# Editing a nanobody against a bacterial HNH nuclease domain-containing protein

Target, a bacterial HNH nuclease domain-containing protein: MAHQVNRTLLNEPFDQLIVLYVWSKATIIPKHDQNEIRKDRCGAWIKFADYGNVNSEYGWEIDHEKPVAKGGTDDLKNLQPLHWRNNRGKGDNWPDWTCSYKSSK

Starting nanobody binder, numbered sequentially along the chain: QVQLQESGGGLVQAGGSLRLSCAASGRTISDYTMGWFRQAPGKEREFVATILPDGDEIYYTDSVKGRFTISRDNAKNTVYLQMNSLKPDDTAVYYCAALNVDEPTSSGGRNETYWGQGTQVTVSS

Folding the sequences together gives this model.
Amino acid sequence: MAHQVNRTLLNEPFDQLIVLYVWSKATIIPKHDQNEIRKDRCGAWIKFADYGNVNSEYGWEIDHEKPVAKGGTDDLKNLQPLHWRNNRGKGDNWPDWTCSYKSSK
Amino acid sequence: QVQLQESGGGLVQAGGSLRLSCAASGRTISDYTMGWFRQAPGKEREFVATILPDGDEIYYTDSVKGRFTISRDNAKNTVYLQMNSLKPDDTAVYYCAALNVDEPTSSGGRNETYWGQGTQVTVSS
Repeated sequence: MAHQVNRTLLNEPFDQLIVLYVWSKATIIPKHDQNEIRKDRCGAWIKFADYGNVNSEYGWEIDHEKPVAKGGTDDLKNLQPLHWRNNRGKGDNWPDWTCSYKSSK
Repeated sequence: QVQLQESGGGLVQAGGSLRLSCAASGRTISDYTMGWFRQAPGKEREFVATILPDGDEIYYTDSVKGRFTISRDNAKNTVYLQMNSLKPDDTAVYYCAALNVDEPTSSGGRNETYWGQGTQVTVSS
């Protein structure tokens, strides 16, 4: 079965502690509450509460930097927070991929 | 492997306070993300609070914000949950949890969350 987005190697939801740890890797936005809103590596704003919500303009997911399809694992070093639009644009592209979305505000 | 022992639970009246402790052994918790979860009868275990290894990142579930405070004392290898303004809805078994952020999974294994045995908190009206 093909690996699904925002899932572990075994296609299970990530444990809550892993979600919180991966969130901590997102870029802090000066003068904003780092527990509520941050940026992914592409400059897209993401909200902690919108984890896994593809109906939110601030929705985000846990991405395997090296994709599972290419042998990537659930090592915490291989997990990154991406806005869901950037996760879709990345797909299984690695190591070369291009950001698809950046918040304009 | 880390072992976790919670303490400090009990019976308290609404509006009261309790301080939970989670003593860790077997491993130093300085490299662990530590958290508190709770499970009320007939409900799934839910997230309450977490503190990252360096202590500068703390998260709370919305229902406890402003009332509960998580802290860690790495010298005592212990994590605390100060619970103020307790409500009957806070009644649950409270579990300490630990995630080692440096543990590799290169063999395709899972990240392992370690759990304590829990301590009962009962809030009466």

All structures and binding changes here are computed predictions, not measurements.

## V101W and T105N

In the binder's CDR3, V101 rests on target Y21 and L76, while T105 hydrogen-bonds to target D75. Would one anticipate lower predicted affinity with V101W and T105N?

Yes, the predicted binding is much weaker, and the starting sequence remains the working design. No reliable pose emerges. Tryptophan may be too bulky here, but either edit could be responsible.

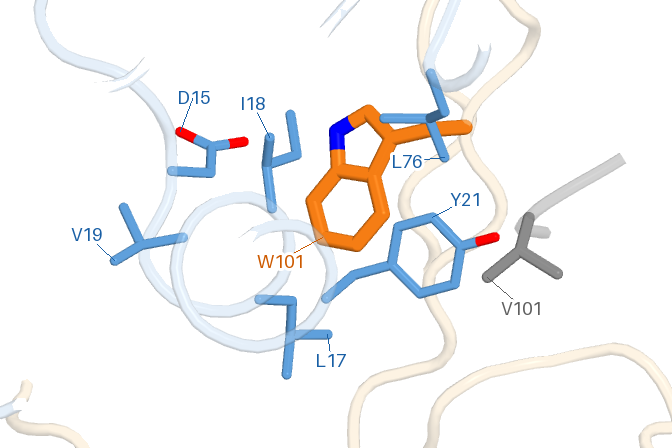
V101W is overlaid on the starting pose near target Y21 and L76, with the old side chain gray, the new one orange and target residues blue. These views use one predicted model apiece and draw its polar contacts as dashes; the text goes by what most predictions agree on, which may be fewer bonds.

## T50N and E57Q

In CDR2, T50 touches target L20 and E57 forms a salt bridge with target R38. Could T50N and E57Q cost the binder some grip?

No, the predicted grip stays about the same, and the working design stands. N50 still meets L20, while Q57 only grazes target S24 and R38, suggesting that the salt bridge contributes little.

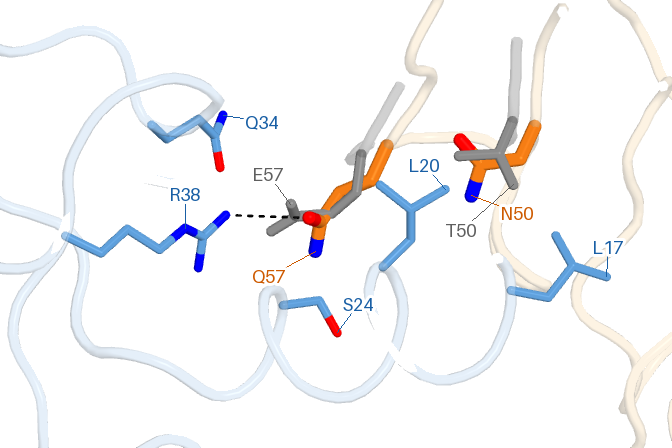
T50N and E57Q are shown with target L20, S24 and R38.

## T33L and T105I

T33 in CDR1 lies against target L17, and T105 bonds to target D75 through both backbone and side chain. With T33L and T105I, is predicted binding tightened or loosened?

Greatly tightened, by the prediction, and both edits enter the working design. L33 reaches target Y21 as well as L17. I105 keeps the backbone bond and lies against target D74 and D75. Added nonpolar contact probably helps, though neither edit can be credited alone.

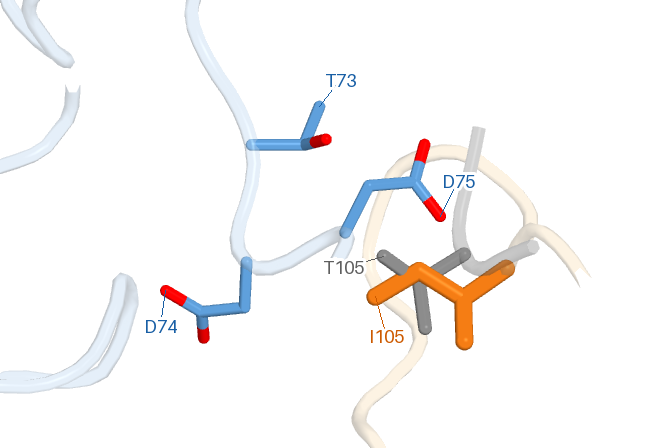
T105I is shown with target T73, D74 and D75.

## L33N and Y59F

Binder L33 covers target L17 and Y21, and Y59 in CDR2 touches target L20, N35 and F48. Would you expect L33N and Y59F to loosen the hold?

Yes, the predicted hold loosens sharply, so neither is kept. The model finds no dependable pose. A polar amide may suit the hydrophobic patch poorly, and losing the tyrosine hydroxyl could also matter.

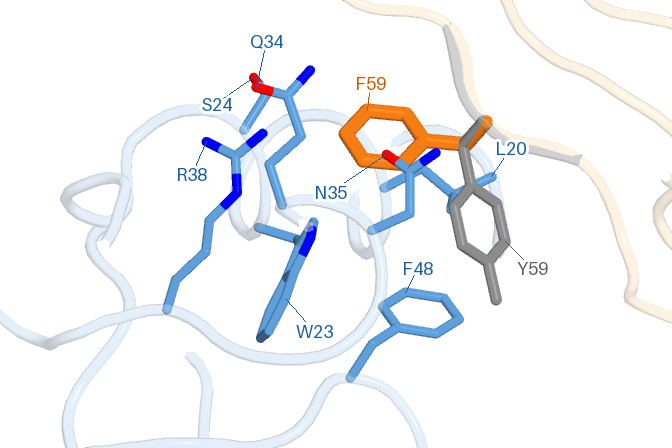
Y59F is overlaid on the earlier pose near target L20, W23, N35 and R38.

## P104R and T113I

In CDR3, P104 just brushes target D75 and T113 touches target L17. Would one anticipate that P104R and T113I weaken the predicted binding?

No, better binding is predicted, and both join the working design. I113 spans target D15 and L17, while R104 finds no lasting partner. Binder E103 gains a hydrogen bond and packing with target Y21, plus a salt bridge to target K25, although L99 and I105 give up some contacts. Removing proline may let the loop resettle, and isoleucine may cover L17 better.

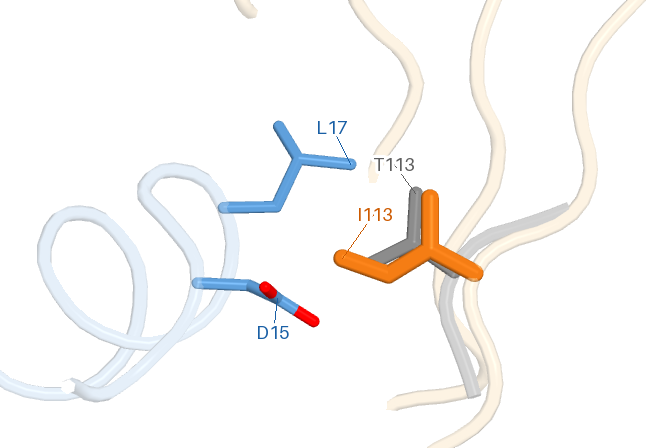
T113I is shown with target D15 and L17.

## T50L and V101I

Binder T50 meets target L20, and V101 sits against target Y21 and L76. Could T50L and V101I cost some grip?

Yes, the modelled grip loosens, and the pair is dropped. L50 adds target L17, and I101 keeps valine's partners. The contacts do not explain the decline, though the larger side chains may crowd the interface.

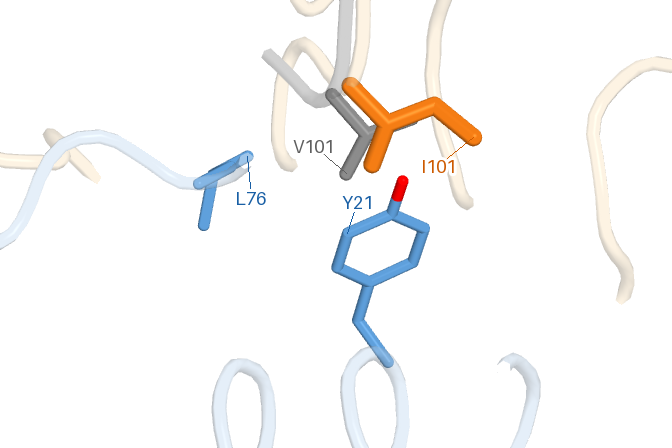
V101I is shown with target Y21 and L76.

## V101L and E103I

Binder V101 and E103 both touch target Y21 and L76. E103 also hydrogen-bonds to Y21, pairs with target K25 and touches target K77. With V101L and E103I, is computed binding tightened or loosened?

Loosened, according to the model, so the working design stays. L101 loses L76, and I103 merely skims K77. Isoleucine can supply neither glutamate's hydrogen bond nor its charge, a likely part of the cost.

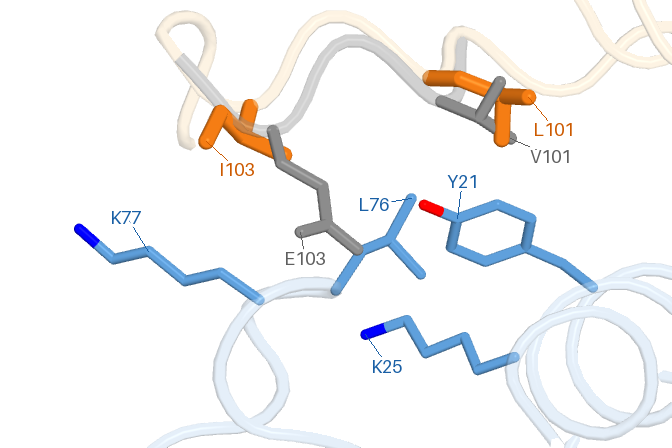
V101L and E103I are shown with target Y21, K25, L76 and K77.

## V101L and S106N

Binder V101 bridges target Y21 and L76, while S106 in CDR3 hydrogen-bonds to target D75. Would you expect V101L and S106N to loosen the hold?

Yes, a far looser hold is predicted, and both are discarded. L101 again loses L76, and N106 hardly reaches D75 or L76. The unedited E103 also parts from target Y21 and K25, suggesting that the loop's contacts depend on one another.

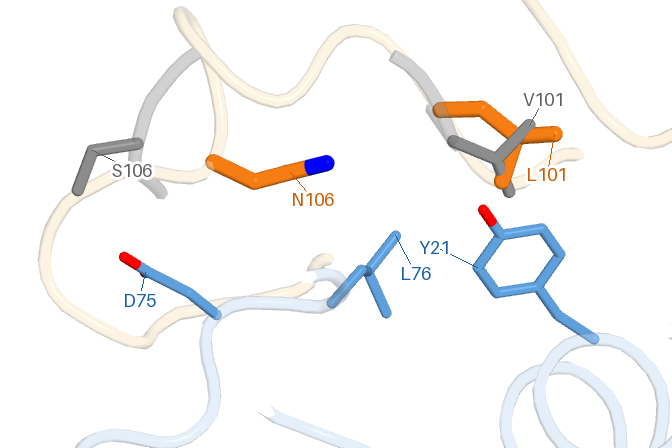
V101L and S106N are shown with target Y21, D75 and L76.

## E103R and G108A

Binder E103 engages target Y21, K25, L76 and K77, and the backbone of G108 in CDR3 bonds to target D75. Would one anticipate a drop in predicted affinity with E103R and G108A?

Yes, weaker binding is predicted, and neither is adopted. Neither new residue holds a steady contact. Binder S106 and S107 release D75, though L99 and I105 regain earlier contacts. The target lysines may repel arginine, and alanine may restrict a turn that glycine allows.

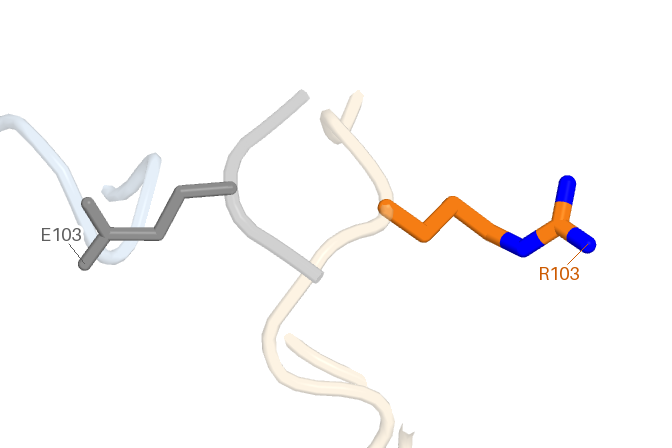
E103R is shown with the old binder overlaid on the new pose and no target residue near enough to draw.

## L33V and N111Y

Binder L33 touches target L17 and Y21. N111 in CDR3 rests on target I18 and L76 and hydrogen-bonds to the backbone of target D74. Could L33V and N111Y cost some grip?

Yes, the predicted grip loosens, and the working design stands. V33 loses L17. Y111 adds target F14 and a hydrogen bond to target D15, but gives up the D74 bond. Further contacts appear elsewhere, yet apparently fail to offset these losses.

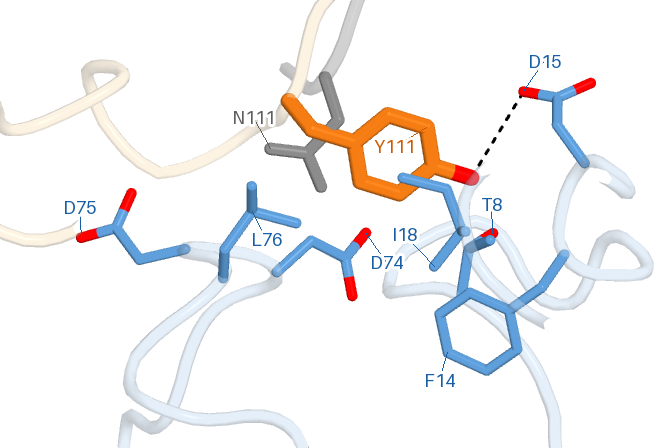
N111Y is shown with target F14, D15, I18, D74 and L76.

## E57M and N111K

Binder E57 pairs with target R38, while N111 contacts target I18, D74 and L76. With E57M and N111K, is modelled binding tightened or loosened?

Loosened, in the prediction, so both are set aside. M57 touches target Q34, K111 has no stable partner, and binder S106 and S107 lose target D75. Since losing the R38 bridge was tolerated earlier, lysine at a partly hydrophobic site seems the likelier cause.

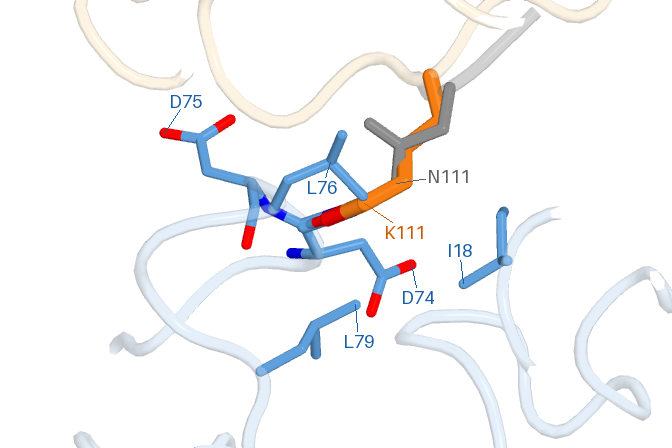
N111K is shown with target I18, D74, D75 and L76.

## L99R and G109V

In CDR3, L99 lies on target L17 and I18, and the backbone of G109 bonds to target D75. Would you expect L99R and G109V to loosen the hold?

Yes, the computed hold is far looser, and neither is kept. R99 trades L17 for a salt bridge to target D15, while V109 meets target T8, F14, I18 and D74. Binder positions 106, 107 and 109 all lose their D75 bonds, suggesting that the loop has been displaced.

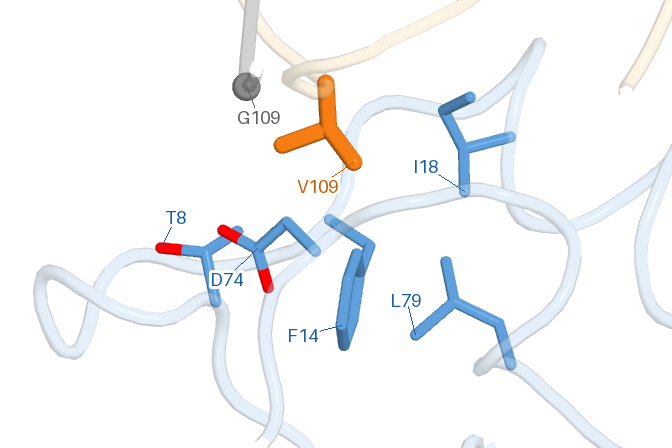
G109V is shown with target T8, F14, I18 and D74, with the old binder overlaid on the new pose.

## L99I and E103Y

Binder L99 contacts target L17 and I18, while E103 bonds with target Y21 and K25. Would one anticipate lower computed affinity with L99I and E103Y?

Yes, much weaker binding is predicted, leaving the working design unchanged. I99 keeps leucine's partners, but Y103 only grazes target D75, which binder S106 and S107 release. The lost contacts point more toward the glutamate's removal.

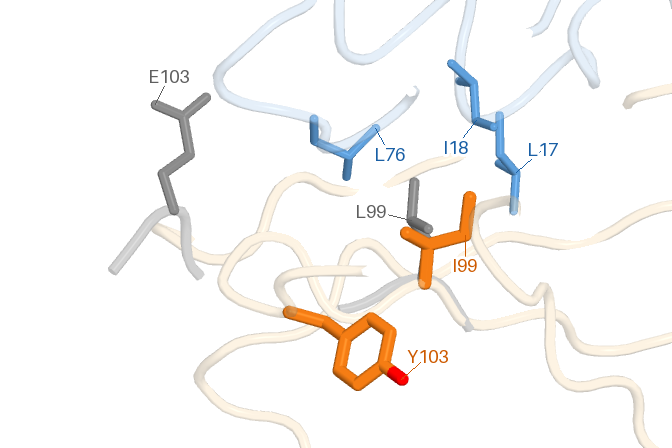
L99I and E103Y are shown with target L17, I18 and L76, with the old binder overlaid on the new pose.

## S107G and N111H

S107 in CDR3 bonds to target D75 through backbone and side chain, and N111 contacts target I18, D74 and L76. Could S107G and N111H cost some grip?

Yes, the modelled grip loosens, and the pair is dropped. H111 preserves asparagine's contacts, and binder S106 gains a bond to target K77. G107 keeps only the backbone bond, so the missing hydroxyl or added flexibility may be the cost.

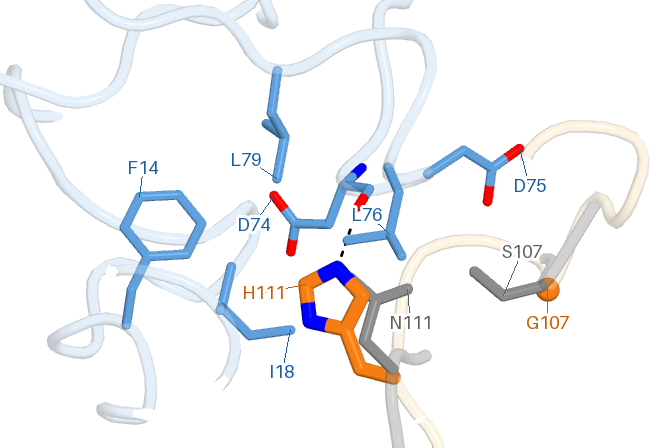
S107G and N111H are shown with target I18, D74, D75 and L76.

## A98S and E103F

A98 in CDR3 scarcely meets target L17, whereas E103 engages target Y21, K25, L76 and K77. With A98S and E103F, is predicted binding tightened or loosened?

Greatly loosened, by the prediction, so neither goes forward. S98 remains marginal, and F103 only brushes target D75. Binder S106 and S107 lose D75, and R104 approaches the like-charged K77. As with tyrosine, an aromatic ring seems unable to replace glutamate's polar bonds.

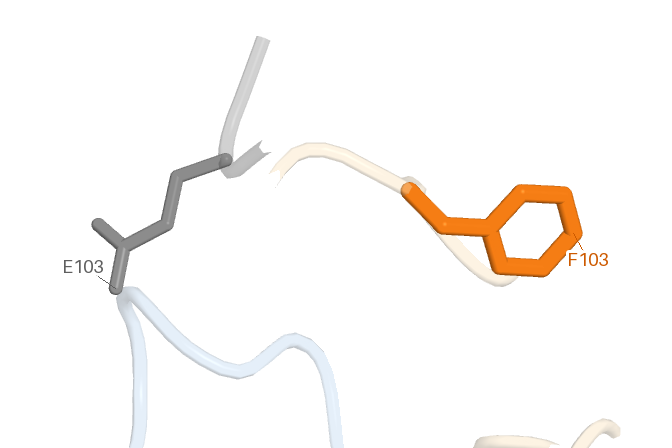
E103F is shown with the old binder overlaid on the new pose and no target residue close enough to appear.

## G108R and N111S

The backbone of binder G108 bonds to target D75, while N111 bonds to target D74 and touches target I18 and L76. Would you expect G108R and N111S to loosen the hold?

Yes, a looser hold is predicted, and the working design stays. R108 hardly contacts D75 despite their opposite charges, and S111 retains only L76. Glycine's backbone freedom and asparagine's reach may both matter.

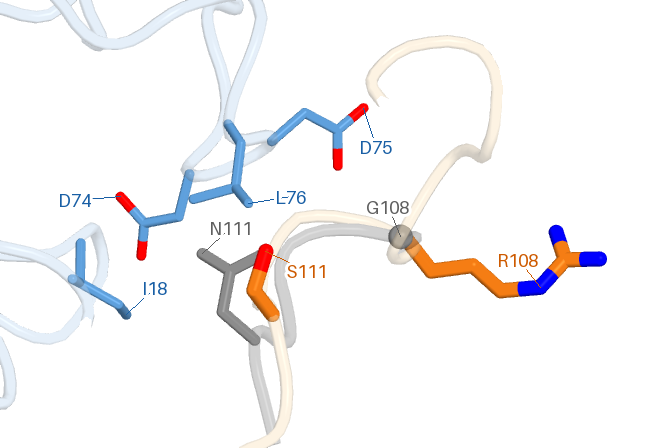
G108R and N111S are shown with target I18, D74, D75 and L76.

## L33I and G109R

Binder L33 rests on target L17 and Y21, and G109 bonds through its backbone to target D75. Would one anticipate that L33I and G109R weaken the modelled binding?

Yes, the modelled binding is weaker, and neither is retained. I33 keeps both partners, but R109 merely skims target D74, and binder S107 loses its side-chain bond to D75. Binder R110 gains a salt bridge to target E12, which apparently cannot make up for the disturbed loop.

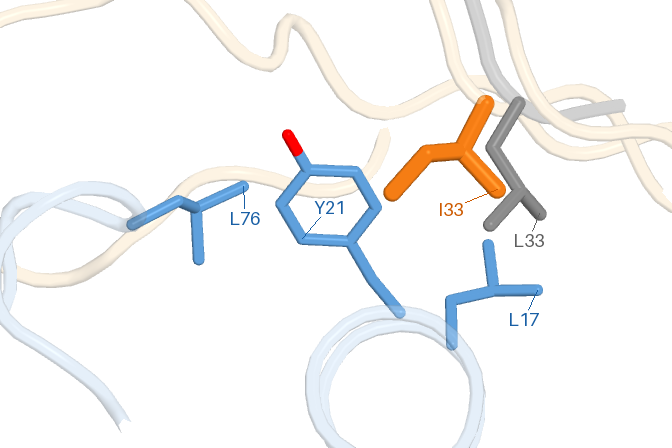
L33I is shown with target L17, Y21 and L76.

## What does this target want from a binder?

The best design carries T33L, P104R, T105I and T113I. Its modelled interface is confident, and it is predicted to bind far better than the start.

Final binder: QVQLQESGGGLVQAGGSLRLSCAASGRTISDYLMGWFRQAPGKEREFVATILPDGDEIYYTDSVKGRFTISRDNAKNTVYLQMNSLKPDDTAVYYCAALNVDERISSGGRNEIYWGQGTQVTVSS

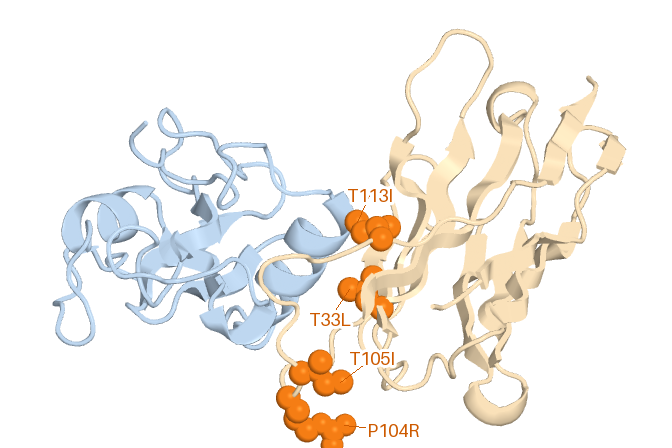
The final complex shows the target in pale blue and the binder in pale orange, with side chains that differ from the start as orange spheres.

The predictions favor nonpolar cover for target L17, I18, L20, Y21 and L76. Binder L33, L99, V101 and I113 supply much of it, supported by framework F37 and F47 and by Y59 in CDR2. Fit appears to matter, since every round that enlarged V101 or replaced L33 fared worse.

They also favor specific polar partners in the binder's CDR3: glutamate at 103 for target Y21 and K25, serines at 106 and 107 and glycines at 108 and 109 for target D75, and asparagine at 111 for the backbone of target D74. The salt bridge from binder E57 to target R38 looks dispensable.

Because edits came in pairs, these preferences are inferences. The predictions argue against replacing E103, adding side chains to the two glycines, or placing positive charges at 99 or 111. They favor preserving the loop's bonds to target D75 over gaining extra contacts nearby.